Shaping a nanobody against ribosomal protein eL30

The target is eL30, a protein of the large ribosomal subunit, here from Ascaridoidea roundworms. The site of interest combines a helical surface with a neighbouring loop, and the binder is a 121-residue nanobody.

Target sequence: MVMSESSLFLFLLRFQKKSAENINARLAMVMKSGKYCLGYKQTLKTLRAGKARLVIIANNTPPLRKSEIEYYAMLAKAGVHHYNGNNIELGTACGKLFRVCTMSIIDPGDSDIIRSMPSESA

Starting nanobody: QVQLQESGGGLEQPGGSLRLSCATSGVTDGILLVGWYRQAPGKQRELVATFFPSGNRLYADFVEGRFTISRDNAKNTVYLQMNGLRPEDTAVYYCHAAEDSGSGDLLNHYWGQGTQVTVSS

Structure prediction before any mutation:
Amino acid sequence: MVMSESSLFLFLLRFQKKSAENINARLAMVMKSGKYCLGYKQTLKTLRAGKARLVIIANNTPPLRKSEIEYYAMLAKAGVHHYNGNNIELGTACGKLFRVCTMSIIDPGDSDIIRSMPSESA
Amino acid sequence: QVQLQESGGGLEQPGGSLRLSCATSGVTDGILLVGWYRQAPGKQRELVATFFPSGNRLYADFVEGRFTISRDNAKNTVYLQMNGLRPEDTAVYYCHAAEDSGSGDLLNHYWGQGTQVTVSS
């Protein structure tokens, strides 16, 4: 690698920003080609059944509900993504005309959403 | 209660530009999003772009950076700037808004009457 530290930092920052901006496209691909469940009750059901591989939580999800989903995801060894948008924005990104506070991805289909997750939840 | 009026549609050449406007009126203080859908003949209505009060914007993949949604708060108007128009952009474009229905996750949806955009040589 021939880049300076400053150039490497700017490159990595641009890469991270571009990856985060693509989450909505990855969700749209899951909706077209994958298997998923929308909503709090269905998300818990898929976690308990061991079917969920990734759960997505809107940023206005009530704290108790958020903590419960995180706990069940930890037990099920499912990934957790905290969506940078509220339940209206997440619902719209999924192509729906209703709010979505939480959702589970069972099969990403043609989407690289699971491979592209930048971190294990902390 | 919420009324939406689109304008700015018309006939354009490929590569051309149009600016759609959506004026909102009525009881608007509960509006949670305003955006644009389109419907070509024989196809389902599909999302083009949405503007959220948070400042976030969402675009459909087919937009490919050609369209920009913006809001003028003083005029209660949302715009869709459409550049690089293609024949496949030909459709009726509908302004869309949503507000809380007061019933769980459900929303009340409002649609304008639509404005025709036609792109042909």
């Amino acid at each position: 690698m021939v880049m300076s530290e400053s150039s490497l930092f700017l490159f990595l920052l641009r890469f991270q920003k571009k990856s985060a901006e693509n989450i909505n496209a990855r969700l749209a691909m899951v909706m077209k080609s994958g298997k998923y469940c929308l909503g709090y009750k269905q998300t818990l059901k898929t976690l308990r059944a061991g079917k969920a591989r990734l759960v997505i939580i809107a940023n206005n999800t009530p704290p108790l509900r958020k903590s419960e989903i995180e706990y069940y995801a930890m037990l099920a060894k499912a990934g957790v993504h905290h969506y940078n948008g509220n339940n209206i924005e997440l619902g719209t990104a999924c192509g729906k005309l209703f709010r979505v506070c939480t959702m589970s991805i069972i099969d990403p289909g043609d989407s690289d959403i699971i491979r592209s997750m930048p971190s294990e939840s902390a | 209660q919420v009324q939406l009026q689109e304008s700015g549609g018309g006939l354009e050449q490929p590569g051309g530009s149009l600016r759609l406007s959506c004026a909102t009126s009525g009881v608007t203080d509960g509006i949670l999003l305003v955006g644009w859908y389109r419907q070509a003949p024989g196809k389902q209505r599909e999302l083009v772009a949405t503007f959220f009060p948070s400042g976030n914007r969402l675009y459909a993949d087919f937009v490919e950076g050609r369209f920009t949604i913006s809001r003028d708060n003083a005029k209660n108007t949302v715009y869709l700037q459409m550049n690089g128009l293609r024949p496949e952009d030909t459709a009726v474009y509908y302004c869309h808004a949503a507000e809380d229905s007061g019933s769980g996750d459900l929303l009340n949806h409002y649609w304008g009457q639509g404005t025709q955009v036609t792109v042909s040589s």

Residues are numbered sequentially along each chain, not by an antibody scheme. At the start, the nanobody's CDR1 and CDR2 loops meet the target's helical residues I88, E89, T92 and A93, while CDR3 lies along target loop residues L97, F98 and R99. Every structure and every change in binding described here comes from computation, and none has been measured. Each candidate makes substitutions in the working design, the best nanobody so far, and is compared with it.

1. Problem: Binder D100 in CDR3 forms a salt bridge with target R99. What does D100W do? Solution: The candidate ranks far worse, with no reliable bound pose, and is dropped. Tryptophan removes the negative charge and adds bulk, and either could disturb the pairing with arginine.

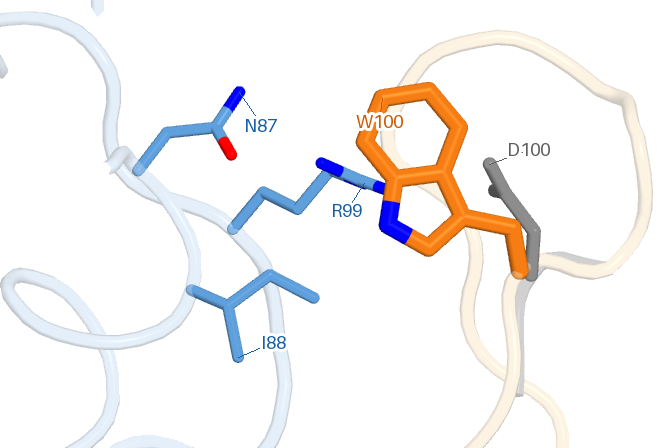
D100W overlaid on the earlier pose near target N87, I88 and R99, with the old side chain gray, the new one orange and target residues blue. Dashes in these pictures mark polar contacts in a single prediction; a bond that most other predictions lack is treated as absent in the text.

2. Problem: In CDR3, L106 has no stable target contact, L107 rests against target F98, and H109 touches target L97 and hydrogen-bonds to its backbone. How does L106K+L107R+H109N fare? Solution: Computed binding goes down, so the starting design stays. Binder R107 reaches target I88, T92, L97 and F98, and N109 keeps the backbone bond, but binder D105 stops packing against target R99. Added positive charge near that arginine may outweigh the new contacts.

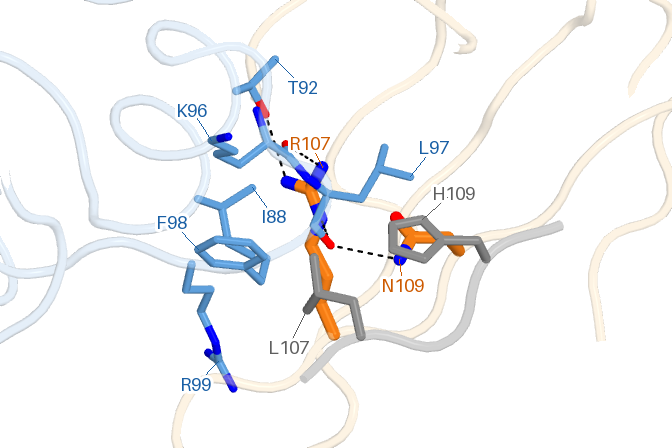
L107R and H109N with target I88, T92, K96, L97, F98 and R99.

3. Problem: What happens with H109N alone, replacing the histidine that lies against target L97 and bonds to its backbone? Solution: This ranks better, and H109N enters the working design. Asparagine keeps both interactions, while binder L47, D61 and H96 gain contact with target T92, A25 and L97, respectively. The smaller side chain may let the surfaces settle closer. By comparison, the loss in candidate 2 traces to L106K, L107R or both.

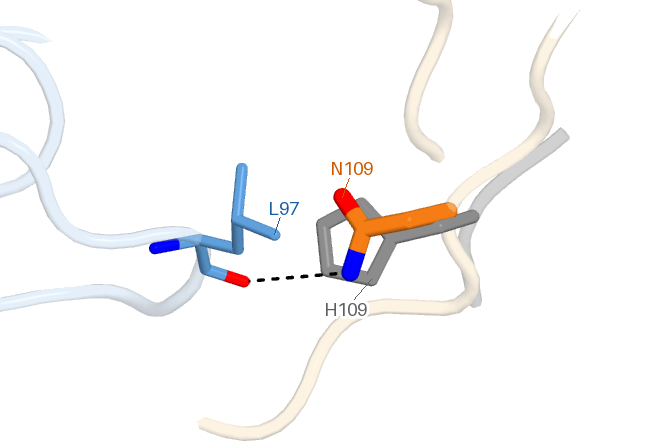
H109N beside target L97.

4. Problem: Binder Y59 in CDR2 grazes target K17 and E21, D105 packs against target R99 and pairs with its backbone, and N109 touches and hydrogen-bonds to target L97. What follows from Y59H+D105Y+N109L? Solution: The set is predicted to weaken binding greatly and is discarded. Binder H59 has no lasting contact, while Y105 and L109 still touch their partners but lose the hydrogen bonds. Those bonds probably hold CDR3 in register, though no single substitution can be blamed.

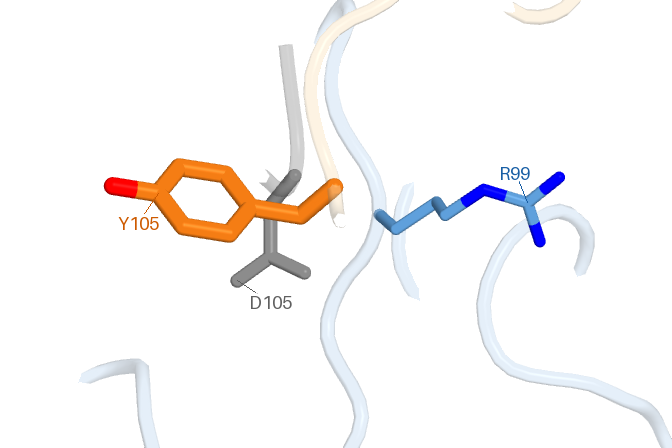
D105Y beside target R99.

5. Problem: Binder S54 in CDR2 hydrogen-bonds to target E89, D105 lies along target R99, and L107 now touches target L97 and F98. How does S54L+D105N+L107Q rank? Solution: It ranks far worse, yields no dependable pose and is set aside. Leucine cannot supply the serine's hydrogen bond, and glutamine is a more polar partner for a hydrophobic patch, so several causes are plausible.

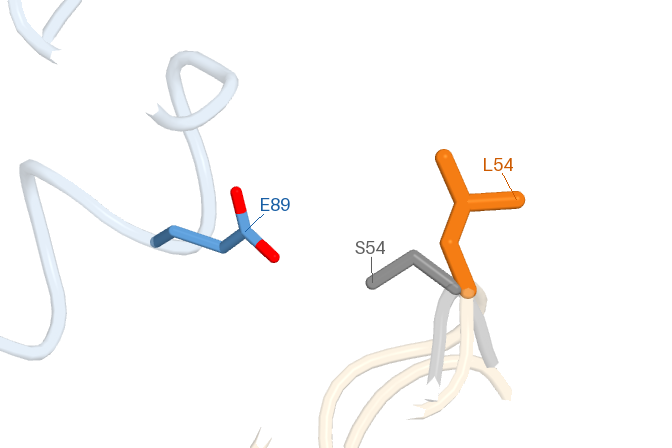
S54L overlaid on the earlier pose beside target E89.

6. Problem: Binder L32 in CDR1 contacts target I88, L58 in CDR2 covers target T92 and A93, and L106 has no regular partner. What does L32E+L58F+L106D bring? Solution: Computed binding falls, and the working design is unchanged. Binder E32 still touches target I88 and gains a salt bridge to target R99, and F58 extends to target N24, but binder L47 and T50 lose target T92. Placing a charge against isoleucine may cost more than the bridge returns.

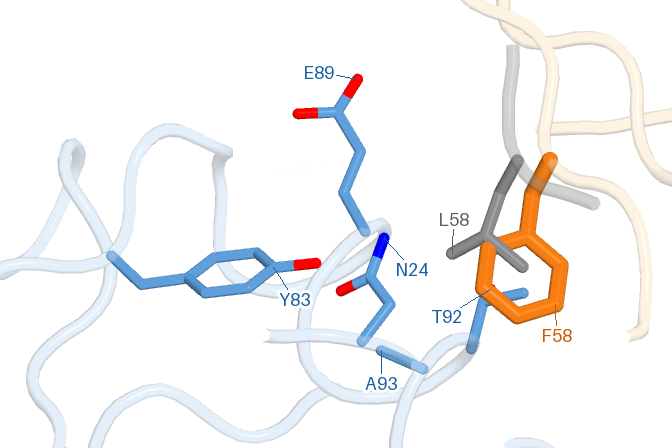
L58F among target N24, Y83, E89, T92 and A93.

7. Problem: D100Q puts a neutral amide where the binder's aspartate pairs with target R99. What is the effect? Solution: Predicted binding drops steeply, with no trustworthy pose, so aspartate stays. Glutamine is polar and much smaller than tryptophan, which suggests that lost charge, more than added bulk, explains both results.

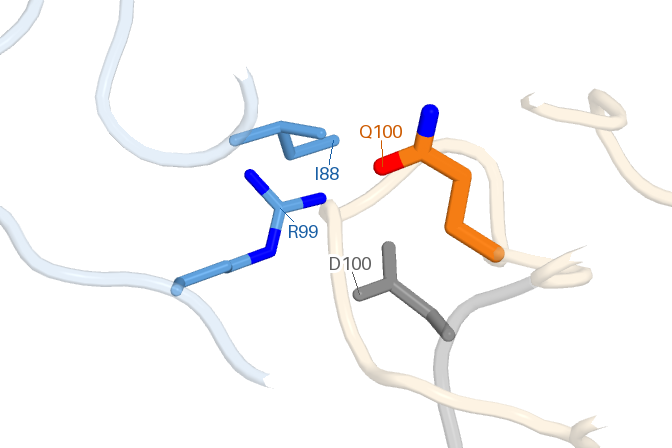
D100Q overlaid on the earlier pose near target I88 and R99.

8. Problem: Binder S54 bonds to target E89, Y59 brushes target K17 and E21, and D100 bridges to target R99. Where does S54N+Y59W+D100P land? Solution: It ranks far below the working design and cannot be placed reliably on the target. Loss of the salt bridge is the likeliest cause, given candidates 1 and 7, although the other substitutions may contribute.

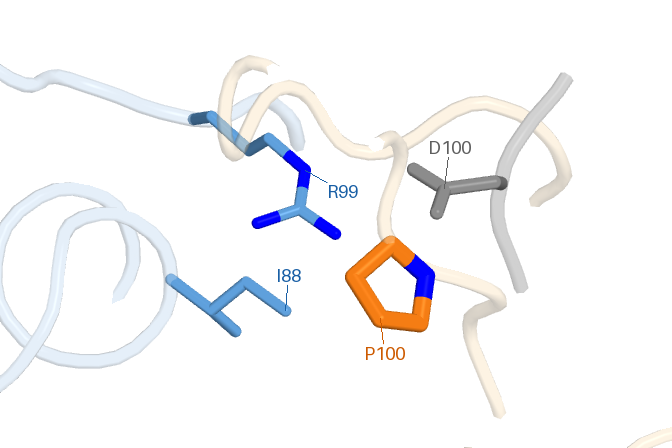
D100P overlaid on the earlier pose near target I88 and R99.

9. Problem: Binder G104 in CDR3 makes no consistent target contact. Does G104P, trading flexible glycine for rigid proline, matter? Solution: Computed binding is about the same, and glycine is retained. Proline grazes target R99, while binder D105 loses its packing there. This version of the loop appears to tolerate the restriction without profiting from it.

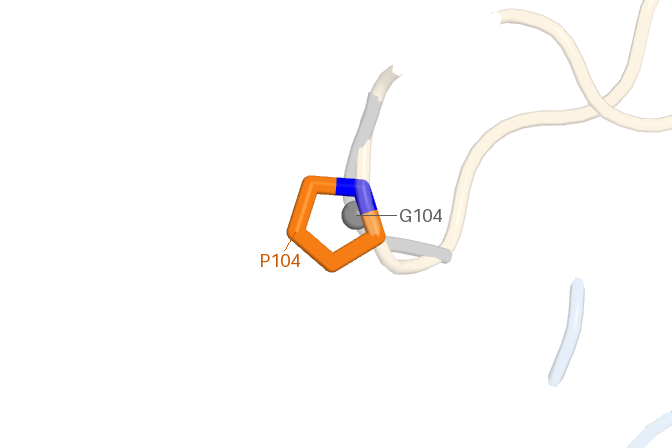
G104P in the binder, with no target residue near enough to draw.

10. Problem: Binder F52 in CDR2 spans target I88, E89 and T92, L58 meets target T92 and A93, and D100 pairs with target R99. What comes of F52E+L58S+D100Y? Solution: A large loss of binding is predicted, no credible pose emerges, and nothing is kept. Removing D100 could explain this alone. The candidate also strips hydrophobic surface from CDR2 and puts an acid near target E89.

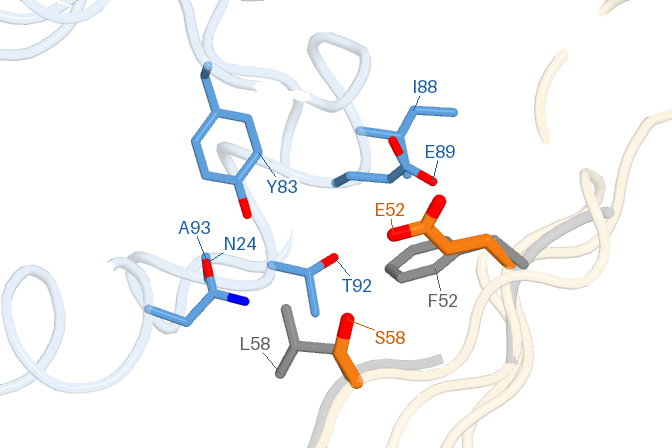
F52E and L58S overlaid on the earlier pose near target I88, E89, T92 and A93.

11. Problem: The hydroxyl of binder S54 hydrogen-bonds to target E89. How does S54T compare? Solution: The ranking hardly moves, so serine remains. Threonine makes the same bond, and binder L107 loses contact with target L97. With the hydroxyl preserved, the extra methyl group seems to add little.

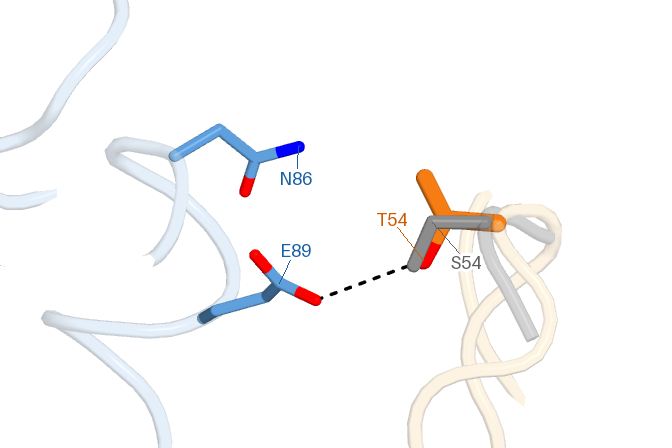
S54T with target N86 and E89.

12. Problem: Binder L107 sits against target L97 and F98. What does L107Y change? Solution: Computed binding goes up, and L107Y joins H109N in the working design. Tyrosine keeps those contacts and also reaches target R99. Its broad ring probably covers the loop more fully, enough to offset binder L32 slipping off target I88 and binder L58 off target T92.

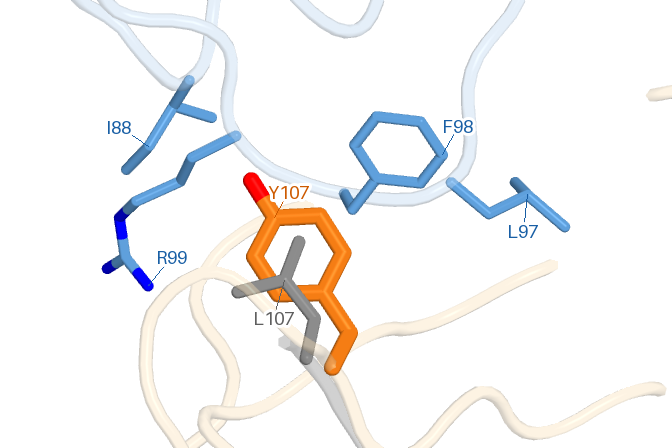
L107Y with target I88, L97, F98 and R99.

13. Problem: With Y107 in place, binder G104 lightly touches target R99. What does G104P do in this setting? Solution: It ranks far worse and is not adopted. Proline grazes target N87 and R99, and binder Y107 gains a bond to the backbone of target F98. However, binder T50, S54 and D105 lose interactions with target T92, E89 and R99, respectively. A stiffer loop may accommodate tyrosine less easily than leucine, shifting the wider interface.

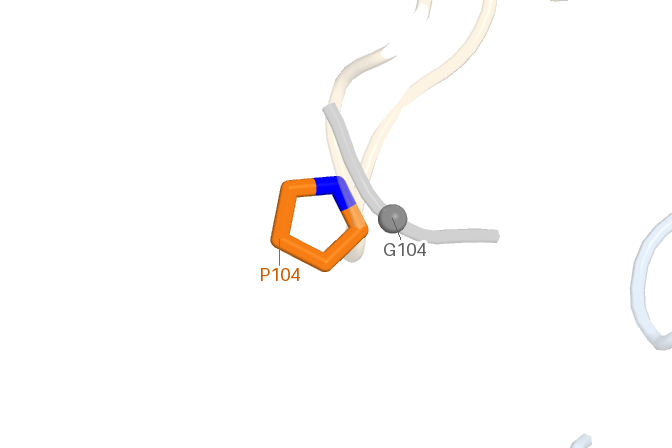
G104P with the old binder overlaid on the new pose and no target residue near enough to draw.

14. Problem: Binder P53 in CDR2 skims target I88, L58 contacts target A93, and G104 skims target R99. How does P53A+L58F+G104P perform? Solution: It is predicted to strengthen binding, and all three substitutions enter the working design. Binder F58 covers target N24, T92 and A93, and L32 regains target I88, though binder T50 and S54 lose their links to target T92 and E89. Neither A53 nor P104 holds a target contact. Removing the CDR2 proline may let the binder adjust to a stiffer CDR3, but this candidate alone cannot assign credit.

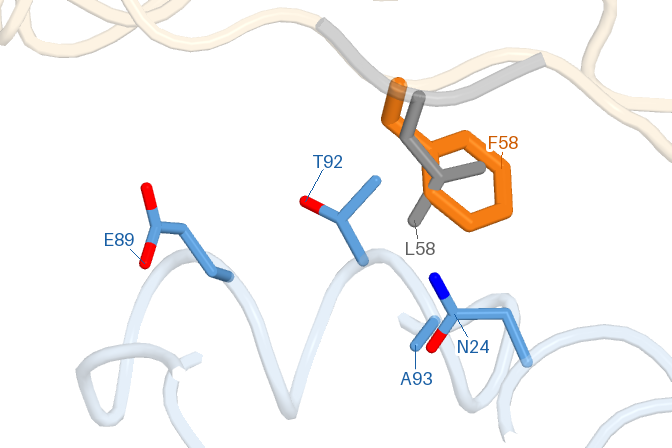
L58F with target N24, E89, T92 and A93.

15. Problem: Binder N56 in CDR2 lies against target E89 and hydrogen-bonds to it. What is the result of N56Y? Solution: Computed binding falls sharply, without a convincing pose, and asparagine stays. Tyrosine is probably too long and bulky to reproduce the compact amide's bond to the glutamate.

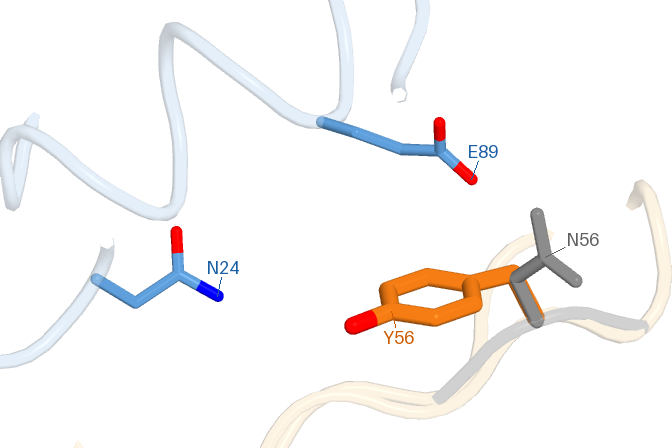
N56Y overlaid on the earlier pose near target N24 and E89.

16. Problem: Binder F52 covers target I88, E89 and T92, N56 bonds to target E89, and N109 bonds to the backbone of target L97. What about F52M+N56G+N109H? Solution: This candidate ranks far worse, has no reliable placement and is dropped. It removes an aromatic ring, deletes a hydrogen-bonding side chain and reverses an earlier gain, so each substitution could be partly responsible.

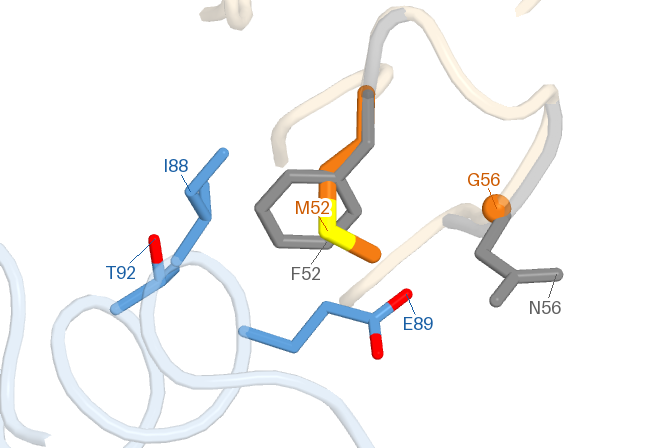
F52M and N56G overlaid on the earlier pose near target I88, E89 and T92.

17. Problem: Binder L32 rests on target I88. How does the design respond to L32A? Solution: Binding is predicted to weaken greatly, so leucine is kept. Alanine makes no stable target contact, and a new bond from the backbone of binder P104 to target R99 does not compensate. Together with candidate 6, this suggests that the position needs both reach and hydrophobic character.

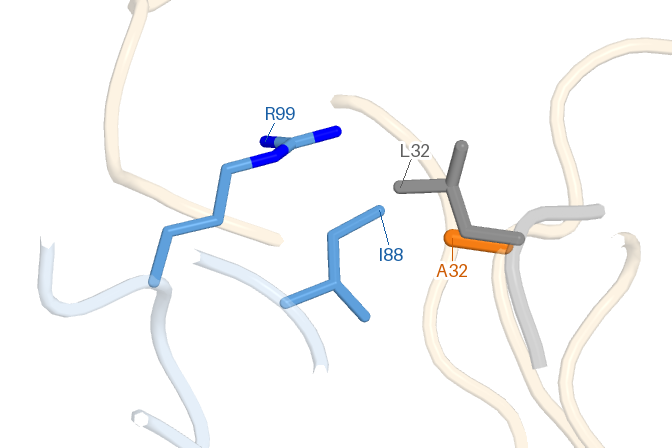
L32A with target I88 and R99.

18. Problem: Binder F58 touches target N24, T92 and A93. What does the reversal F58L do? Solution: It ranks about the same, and phenylalanine stays. Leucine touches only target A93, but binder T50, S54 and S103 pick up interactions with target T92, E89 and R99, respectively, which may balance the loss. This candidate differs from the much poorer candidate 13 only by P53A, pointing to alanine as what makes P104 workable beside Y107. Direct contacts at position 53 do not explain why.

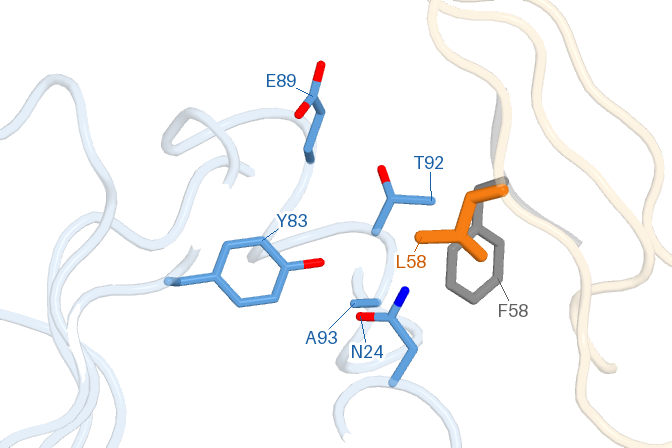
F58L among target N24, Y83, E89, T92 and A93.

The best design overall is candidate 14, which carries P53A+L58F+G104P+L107Y+H109N relative to the start. It ranks far better than the starting nanobody, and its interface is predicted with confidence.

Final nanobody: QVQLQESGGGLEQPGGSLRLSCATSGVTDGILLVGWYRQAPGKQRELVATFFASGNRFYADFVEGRFTISRDNAKNTVYLQMNGLRPEDTAVYYCHAAEDSGSPDLYNNYWGQGTQVTVSS

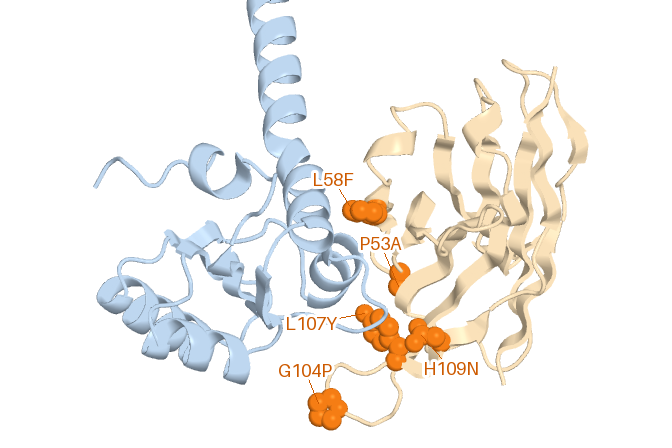
The final complex, with the target pale blue, the binder pale orange and side chains that differ from the start as orange spheres.

Along the target loop, the predictions favor aspartate at binder position 100 to pair with target R99, and tyrosine at 107 to cover target L97, F98 and R99. They also favor hydrogen bonds to the loop's backbone, supplied by the main chain of binder D105 and by a compact asparagine at 109. Binder Y37, H96 and W111 complete the packing around target L97.

On the helical surface, the predictions favor hydrophobic L32 against target I88 and the small amide of N56 against target E89. Binder F52 is central to this patch, although it is only ever changed alongside other residues. There is more freedom at binder position 54, which accepts serine or threonine, and at 58, which accepts leucine or phenylalanine.

The changes to avoid, by these predictions, are removing the binder's charge at 100, shortening 32 to alanine and putting a bulky ring at 56. Combined substitutions also caution, less directly, against positive charge at 106 and 107 and against losing the backbone hydrogen bonds. Proline at 104 depends on its setting: alongside Y107, it is favored only when alanine replaces the proline at 53.